The starting design is a 122-residue nanobody that sits on a surface made mostly of loops on human tyrosine-protein phosphatase non-receptor type 20 (PTPN20). All structures and binding effects described here are computed, not measured.

Target: IMQEFMALELKNLPGEFNSGNQPSNREKNRYRDILPYDSTRVPLGKSKDYINASYIRIVNCGEEYFYIATQGPLLSTIDDFWQMVLENNSNVIAMITREIEGGIIKCYHYWPISLKKPLELKHFRVFLENYQILQYFIIRMFQVVEKSTGTSHSVKQLQFTKWPDHGTPASADSFIKYIRYARKSHLTGPMVVHCSAGIGRTGVFLCVDVVFCAIVKNCSFNIMDIVAQMREQRSGMVQTKEQYHFCYDIVLEV

Starting design: EVQLVESGGGVVQPGGSLRLSCAASGFTVSEYELYWYRQAAGIERELIASITYGGSTNYADSVKGRFTISRDNSENTMYLQMNSLRAEDTGLYYCVKGQRSYYDETYHLDYWGQGTLVTVSS

Predicted structure:
């Protein structure tokens, strides 16, 4: 496991970060060193405007799994985030962070706070229709109304609240239930998955989701290959050796 | 040597305004995430505002619309403009140096100023 992670860390991947490095896009990045590759970044609208987000396609046993890996939204990128979700027809957002952890802001509160007052965006209105607080994660159902057409889009957000400030969960069971619920909830478009930077916990989620699908189909999988595919499409996916080891720990529990 | 020196605190009437300053030395403010925290008596420190290296801001709900975080890179100084002050804004205000990058192993909040006292009273 350790030798595999070191091999992944040593691999030089060709790719450019010109869009994310433009001065005009600096305020759109949460972290200066976590940027999408130009080739796999998610474009916004016809102008292909910038958001810190990457398309991820993972192939295992002839099956393709499609995601958007992204940073936790900033105040300046809330409109862009919802535009991305809608333009890609995504119905599931997996949020693997609390808004503040260890006194540090990890993600802006990008959704409406109450059932009574919608979030007003430039082109959209986001309504919180209902929510359910479970022991390990929070389920939120949103209706997103496009102002120009009146068209409504249903989006389910699943916020995992039990990832520790440091390391990985002591028990894989809660995270397993979370991922299975997210997969069961998926209907359209890529799953949108984020944590704070969109590479660590996000990478673990994607890896484990693919493994679960392989197990259900009684199909082989290779965690190193899955992580290698992700890293070609967003730099640094599965950030630490502890996160990499956690992917294996989950397999042993299932 | 990293130092953060707050100034601009004082006594103000409800509805009034104050501007806090945080003079930084030993690092360049434009390269780091920066924070304002406040601590009222008997309460844990509360994050009230932040600014990312790229200039994106975040605010606690209790101050949103009333407070503005900013920085002046030429003066290596961060500011907190506080408007429409309320009695519950009374407390000791700290300037805090955050992370330069996500991979930075110093991402915990190790560098705090001494604080500047804000008192809102009639």
């Amino acid at each position: 496991i350790m030798q595999e992670f070191m091999a992944l860390e040593l691999k030089n991947l060709p790719g450019e970060f010109n869009s994310g490095n433009q001065p005009s896009n600096r305020e759109k990045n949460r972290y200066r060193d976590i940027l999408p590759y130009d080739s796999t970044r998610v474009p916004l609208g016809k102008s292909k405007d910038y958001i810190n987000a990457s398309y991820i396609r993972i192939v295992n046993c002839g099956e393709e799994y499609f995601y958007i890996a992204t940073q936790g939204p900033l105040l300046s990128t809330i409109d862009d985030f919802w535009q991305m979700v809608l333009e890609n027809n995504s119905n599931v957002i997996a949020m693997i962070t609390r808004e503040i952890e260890g006194g540090i802001i990890k993600c802006y509160h990008y959704w409406p706070i109450s059932l009574k007052k919608p979030l007003e965006l430039k082109h959209f209105r986001v309504f919180l229709e209902n929510y359910q607080i479970l022991q390990y994660f929070i389920i939120r159902m949103f209706q997103v109304v496009e102002k120009s057409t009146g068209t409504s889009h249903s989006v389910k957000q699943l916020q995992f609240t039990k990832w520790p400030d440091h390391g990985t969960p002591a028990s894989a069971d809660s995270f397993i239930k979370y991922i299975r619920y997210a997969r069961k909830s998926h209907l359209t478009g890529p799953m949108v998955v984020h944590c704070s930077a969109g590479i660590g916990r996000t990478g673990v989620f994607l890896c484990v989701d693919v493994v679960f699908c392989a197990i259900v189909k009684n199909c082989s999988f290779n965690i190193m290959d899955i992580v290698a595919q992700m890293r070609e499409q967003r730099s640094g996916m599965v950030q630490t050796k502890e996160q990499y080891h956690f992917c294996y720990d989950i397999v042993l529990e299932v | 040597e990293v130092q953060l020196v707050e100034s601009g605190g004082g006594v103000v009437q409800p509805g009034g305004s104050l501007r806090l300053s945080c003079a930084a030395s030993g690092f360049t403010v434009s390269e780091y995430e920066l924070y304002w925290y406040r601590q009222a008596a008997g309460i844990e420190r509360e994050l009230i505002a932040s600014i990312t290296y790229g200039g994106s801001t975040n605010y606690a709900d209790s101050v949103k619309g009333r407070f503005t975080i900013s920085r002046d890179n030429s003066e290596n100084t961060m500011y907190l403009q506080m408007n429409s002050l309320r009695a519950e804004d009374t407390g000791l205000y700290y300037c805090v140096k955050g992370q330069r990058s996500y991979y930075d192993e110093t991402y915990h909040l190790d560098y705090w100023g001494q604080g500047t006292l804000v008192t809102v009273s009639s």

Numbering runs sequentially along each chain. In the binder's CDR3, Y102 lies against target Y31, I34, A197, I199 and Q239, and the backbones of Y102 and Y103 hydrogen-bond to target D33. In CDR2, Y53 rests on target N29, Y31 and R32, while framework residues Y37 and L47 meet target G103 and I105.

## Design 1

G54S and Q99Y leave predicted binding essentially unchanged. The pose shifts, laying binder Y99 against target R32 and bringing binder Y32 and K97 to target E27, while binder S54 finds no lasting partner. The starting design is retained.

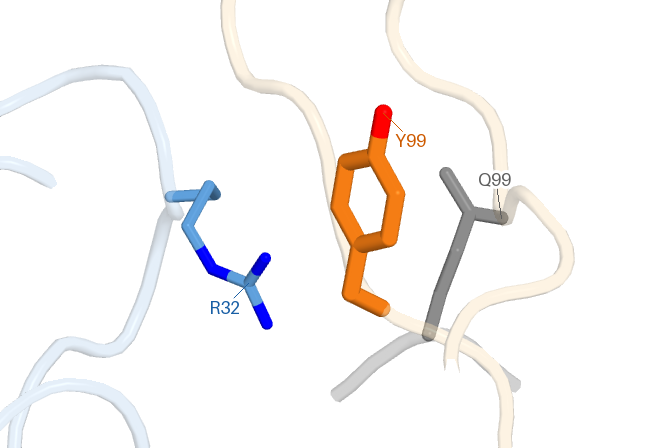
Q99Y beside target R32, with the old binder overlaid on the new pose (old side chain gray, new orange, target blue). Here and below, any dashes link polar atoms that lie close in one sampled model; a bond that most other predictions lack is treated as absent in the text.

## Design 2

With T52R and Q99Y, predicted binding is reduced. No reliable pose emerges. Binder T52 originally grazes target N29, R30 and L74, so an arginine there may be crowded or repelled.

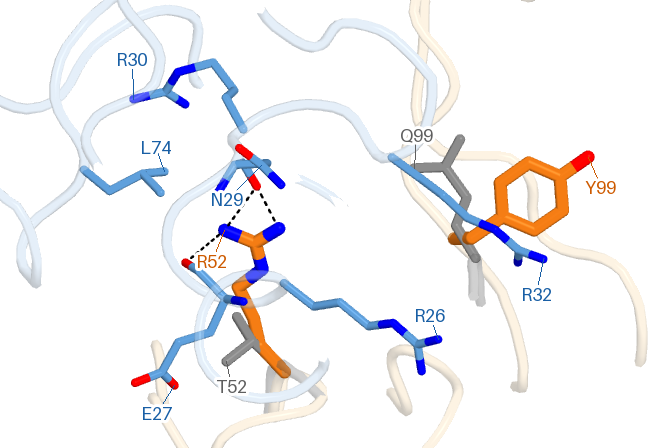
T52R and Q99Y with target R26, E27, N29, R30, R32 and L74, old binder overlaid on the new pose.

## Design 3

Y53D, G54S and Q99Y greatly improve predicted binding, and all are carried forward. The binder resettles: its residue 53 leaves target N29, Y31 and R32 for I105, and its S54 hydrogen-bonds to the backbone of target G103. Target R32 now lies against binder Y99 and forms a salt bridge with binder D110.

Only Y53D separates this from design 1, so it makes the difference in this background. The aspartate forms no salt bridge itself and may act by favoring the new pose.

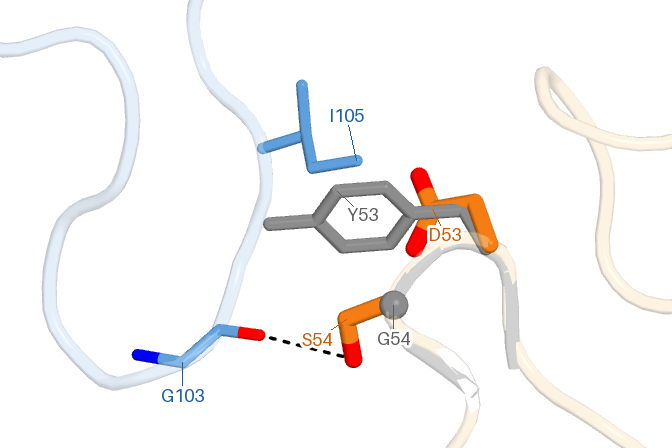
Y53D and G54S with target G103 and I105, old binder overlaid on the new pose.

## Design 4

Predicted binding is greatly reduced by S54F, R100L, Y103E and Y111Q. The pose becomes uncertain. In the best design so far, binder R100 lies on target Y31 and binder Y103 on target D33 and I34. A glutamate beside D33 could be repelled, but no single mutation can be blamed.

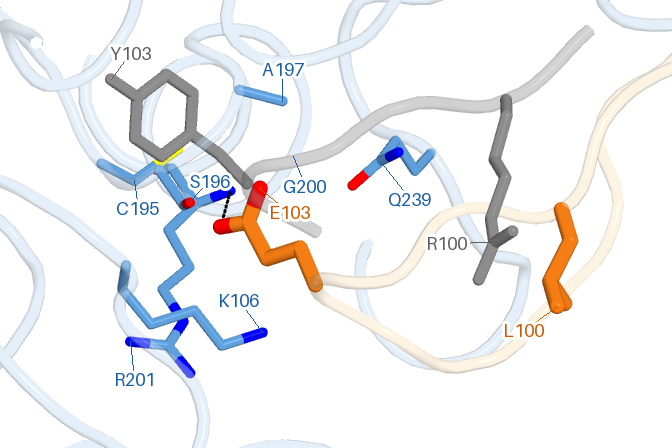
Y103E and R100L with target K106, C195, R201 and Q239, old binder overlaid on the new pose.

## Design 5

D53H with S54G sharply reduces predicted binding. The binder cannot be placed with confidence. Both mutations alter the turn that meets target G103 and I105, suggesting that this small patch helps hold the pose.

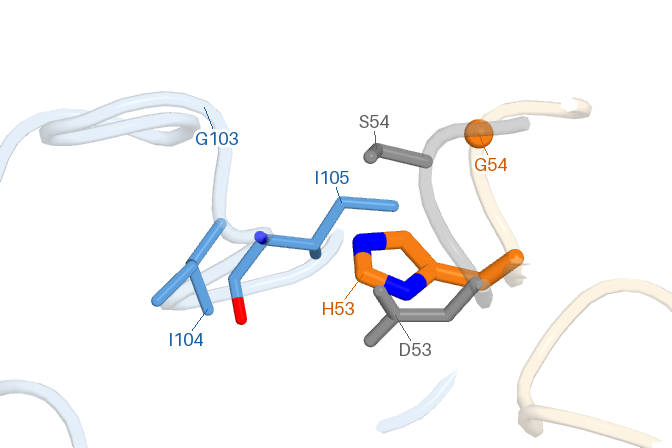
D53H and S54G with target G103, I104 and I105.

## Design 6

Combining D53S, S54G and T106R leaves predicted binding greatly reduced. Binder G54 still bonds to target G103, but binder S53 only brushes target I105, and binder S30 and E31 lose target Y108. Since binder R106 makes no steady contact, a looser CDR2 turn is a plausible cause.

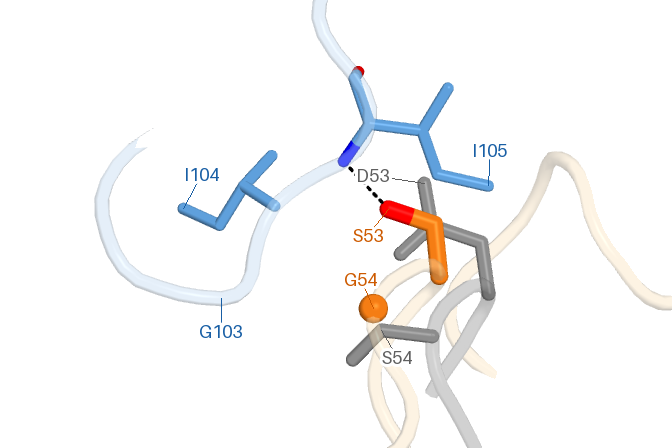
S54G and D53S with target G103, I104 and I105.

## Design 7

With S30Y, T106R, Y107W and Y111H, predicted binding is improved, and this becomes the best design so far. None of the new residues touches the target steadily. Binder position 30 loses its backbone hydrogen bond to target Y108, while binder R100 gains one to the backbone of target I105. The benefit may be indirect, and the contacts do not reveal which mutation supplies it.

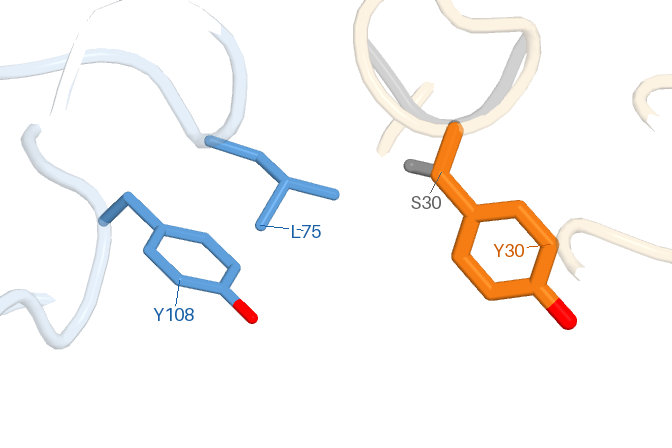
S30Y with target L75 and Y108.

## Design 8

Y30L, V96A and K97R reduce predicted binding by a wide margin. Binder R97 keeps the salt bridge to target E27 but not the lysine's packing, and binder V2 and F27 also leave E27. Poorer packing there may outweigh gains such as the bond from binder L30 to target Y108.

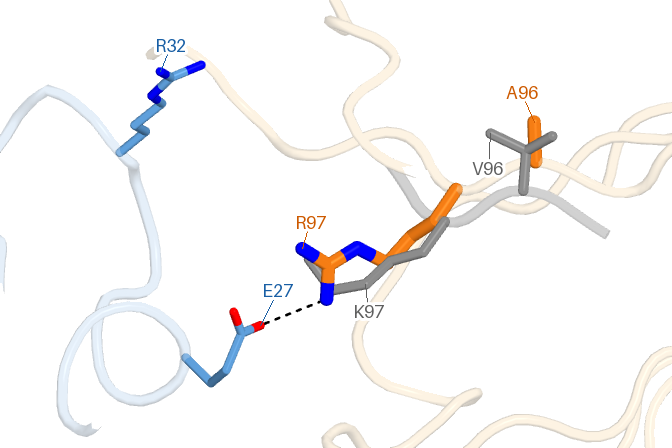
K97R and V96A with target E27 and R32.

## Design 9

Predicted binding is about the same after Y30T and H108Y, and neither is kept. Binder T30 only skims target L75, and binder position 108 has no steady contact before or after, consistent with peripheral roles.

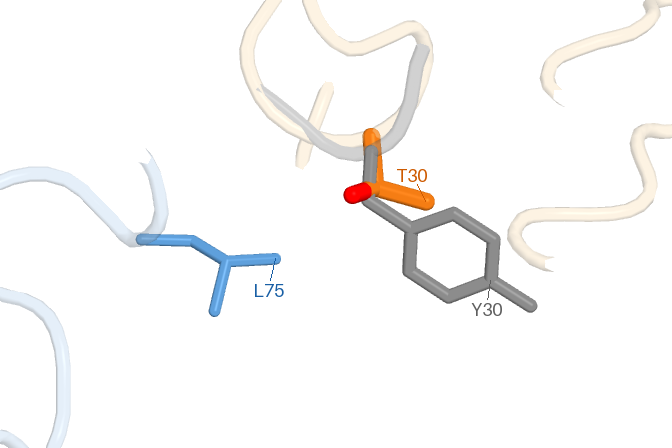
Y30T with target L75.

## Design 10

T28I alone leaves predicted binding effectively unchanged and is not retained. The larger, nonpolar isoleucine settles against target L75 and S76, which the threonine hardly reaches. Binder F27 loses contact with target E27, perhaps offsetting the gain.

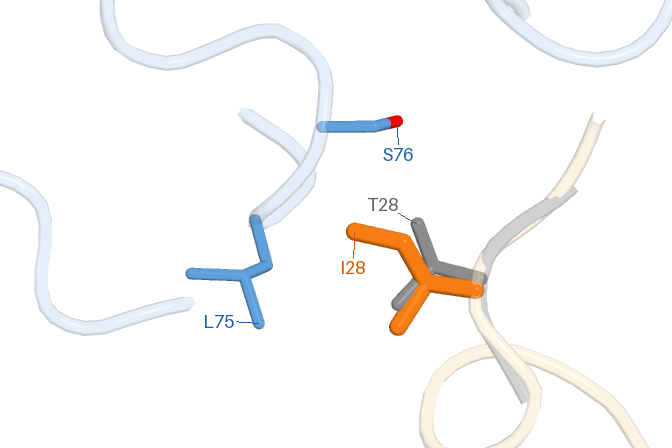
T28I with target L75 and S76.

## Design 11

S101T and R106K slightly improve predicted binding, and both are adopted. Binder position 101 trades a hydrogen bond to target D33 for packing against it, and binder Y103 gains contact with target I199. Binder K106 has no steady partner, so a snugger CDR3 may explain the small gain.

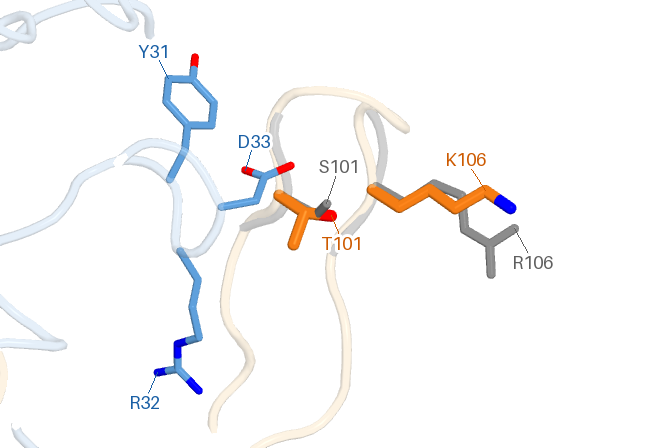
S101T and R106K with target Y31, R32 and D33.

## Design 12

After S54M, Y99Q and Y102K, predicted binding is greatly reduced. No dependable pose remains. Lysine seems a poor substitute for the binder's Y102 ring among the largely nonpolar target Y31, I34, A197 and I199. The other mutations alter contacts with target G103 and R32, however, so the cause may be shared.

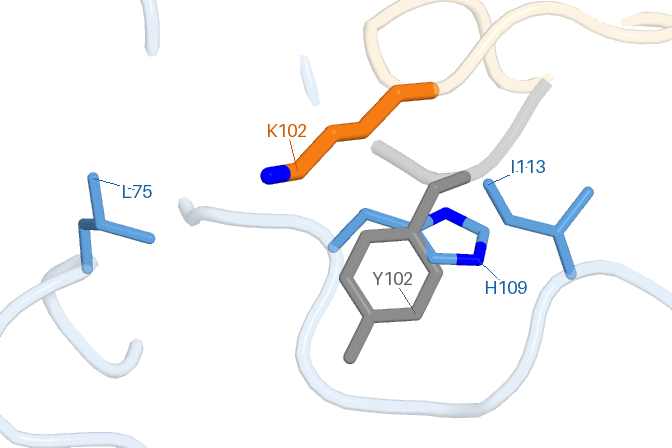
Y102K with target L75, H109 and I113, old binder overlaid on the new pose.

## Design 13

T28I, R100L and D110F strongly reduce predicted binding. The binder's placement is uncertain. Because T28I alone is neutral, suspicion falls on the other two: phenylalanine cannot form binder D110's salt bridge to target R32, and leucine cannot supply binder R100's side-chain hydrogen bond to target I105.

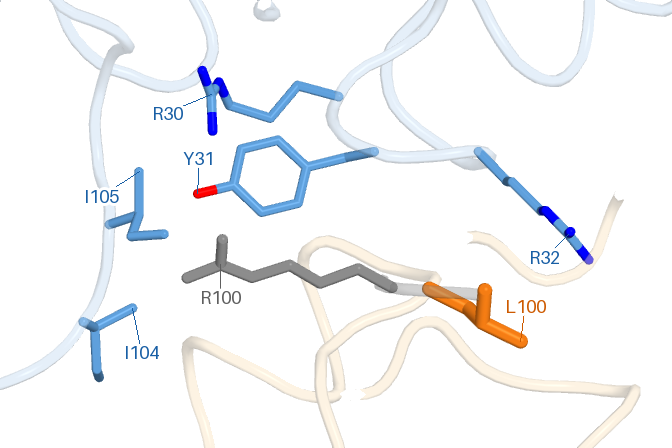
R100L with target R30, Y31, R32, I104 and I105.

## Design 14

Predicted binding is improved by T28I, Y30R, E33H and S54R, which are all carried forward. Binder I28 and R30 both lie against target L75, while binder H33 makes no steady contact. Binder R54 preserves the hydrogen bond to target G103 and extends its packing from target I105 to I100 and G103. The arginines' long chains may help cover nonpolar surface, though their contributions are not separated here.

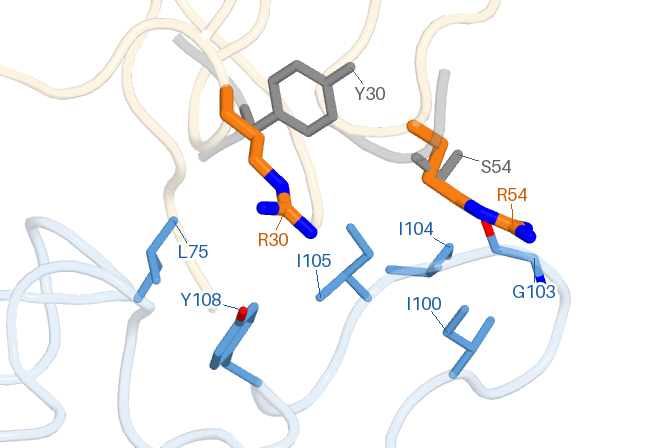
S54R and Y30R with target L75, I100, G103, I105 and Y108.

## Design 15

R54S and H111V leave predicted binding much as it was, and the best design so far stands. Binder S54 retains only the packing on target I105, and binder position 111 remains without a steady partner. The arginine's extra contacts therefore appear dispensable in this setting.

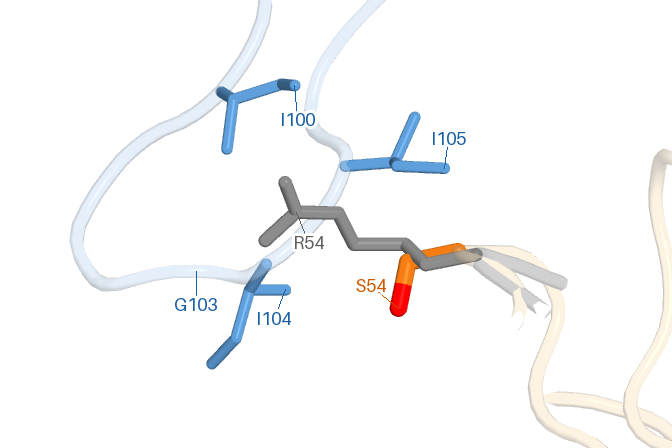
R54S with target I100, G103, I104 and I105.

## Design 16

The single mutation R100E reduces predicted binding. The glutamate keeps the packing on target Y31 and the backbone bond with target R32, and it removes a positive charge near target R30. But it cannot donate arginine's hydrogen bond to the backbone of target I105, which seems to matter more than relieving the repulsion.

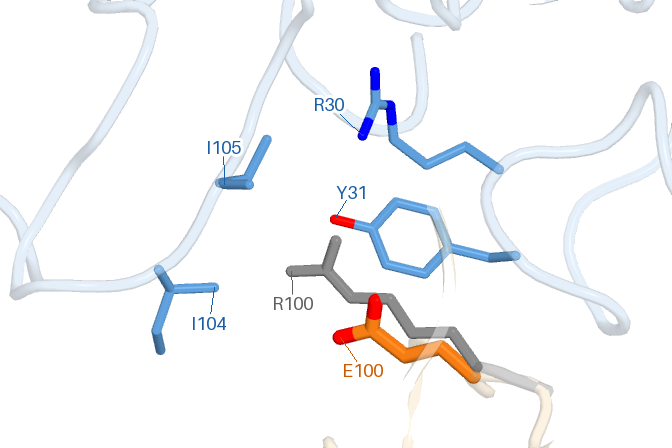
R100E with target R30, Y31, I104 and I105.

## Design 17

With E31V, predicted binding is reduced. Binder E31 lies against target L74 and L75 and hydrogen-bonds to the backbone of L75 and S76 and the S76 side chain. Valine makes none of these bonds and scarcely reaches the loop, and binder I28 also slips off target L75. Despite its leucines, this loop apparently favors a polar partner here.

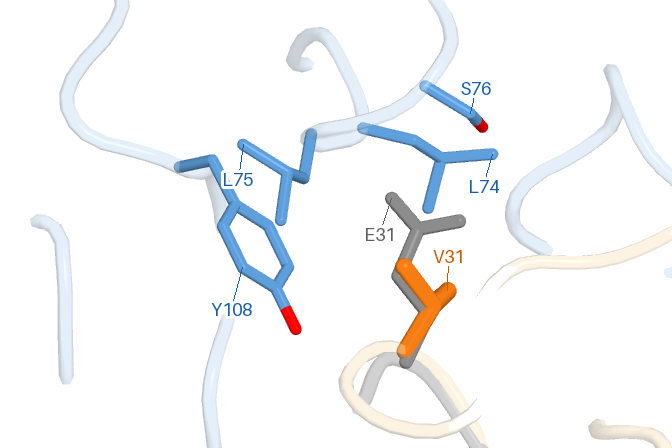
E31V with target L74, L75, S76 and Y108.

## The resulting design

Design 14 is the best overall, with a confidently modelled interface and predicted binding greatly improved over the start. It carries T28I, S30R, E33H, Y53D, G54R, Q99Y, S101T, T106K, Y107W and Y111H.

Final design: EVQLVESGGGVVQPGGSLRLSCAASGFIVREYHLYWYRQAAGIERELIASITDRGSTNYADSVKGRFTISRDNSENTMYLQMNSLRAEDTGLYYCVKGYRTYYDEKWHLDHWGQGTLVTVSS

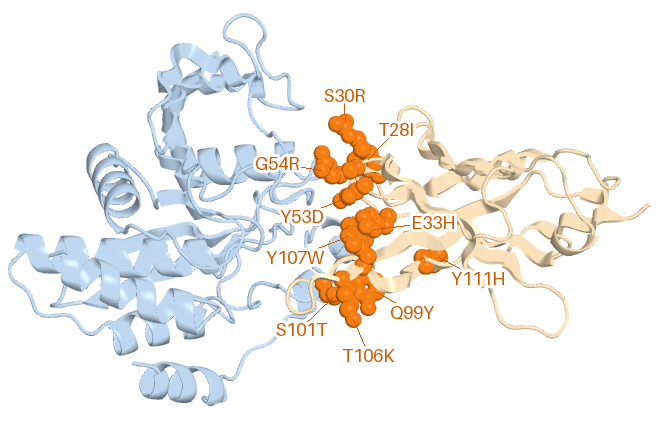
The final complex, with the target pale blue, the binder pale orange and side chains that differ from the start as orange spheres.

## What the target favors

The predictions favor a CDR3 that runs along target Y31 to I34 and is held by backbone hydrogen bonds. Binder Y102 and Y103 cover the nonpolar patch around target I34 and I199, binder R100 bonds to the backbone of target I105, and binder Y99 and D110 offer target R32 a ring and a negative charge.

On the flanks, they favor a hydrogen-bond acceptor such as glutamate at binder position 31, aspartate at 53, serine or arginine at 54, and lysine at 97 against target E27. Binder positions 28, 30, 106, 108 and 111 each tolerate more than one side chain.

The clearest mutations to avoid are R100E and E31V, each of which reduces predicted binding alone. Replacing binder D53, K97, Y102, Y103 or D110 also looks unfavorable, though that evidence comes only from combined mutations.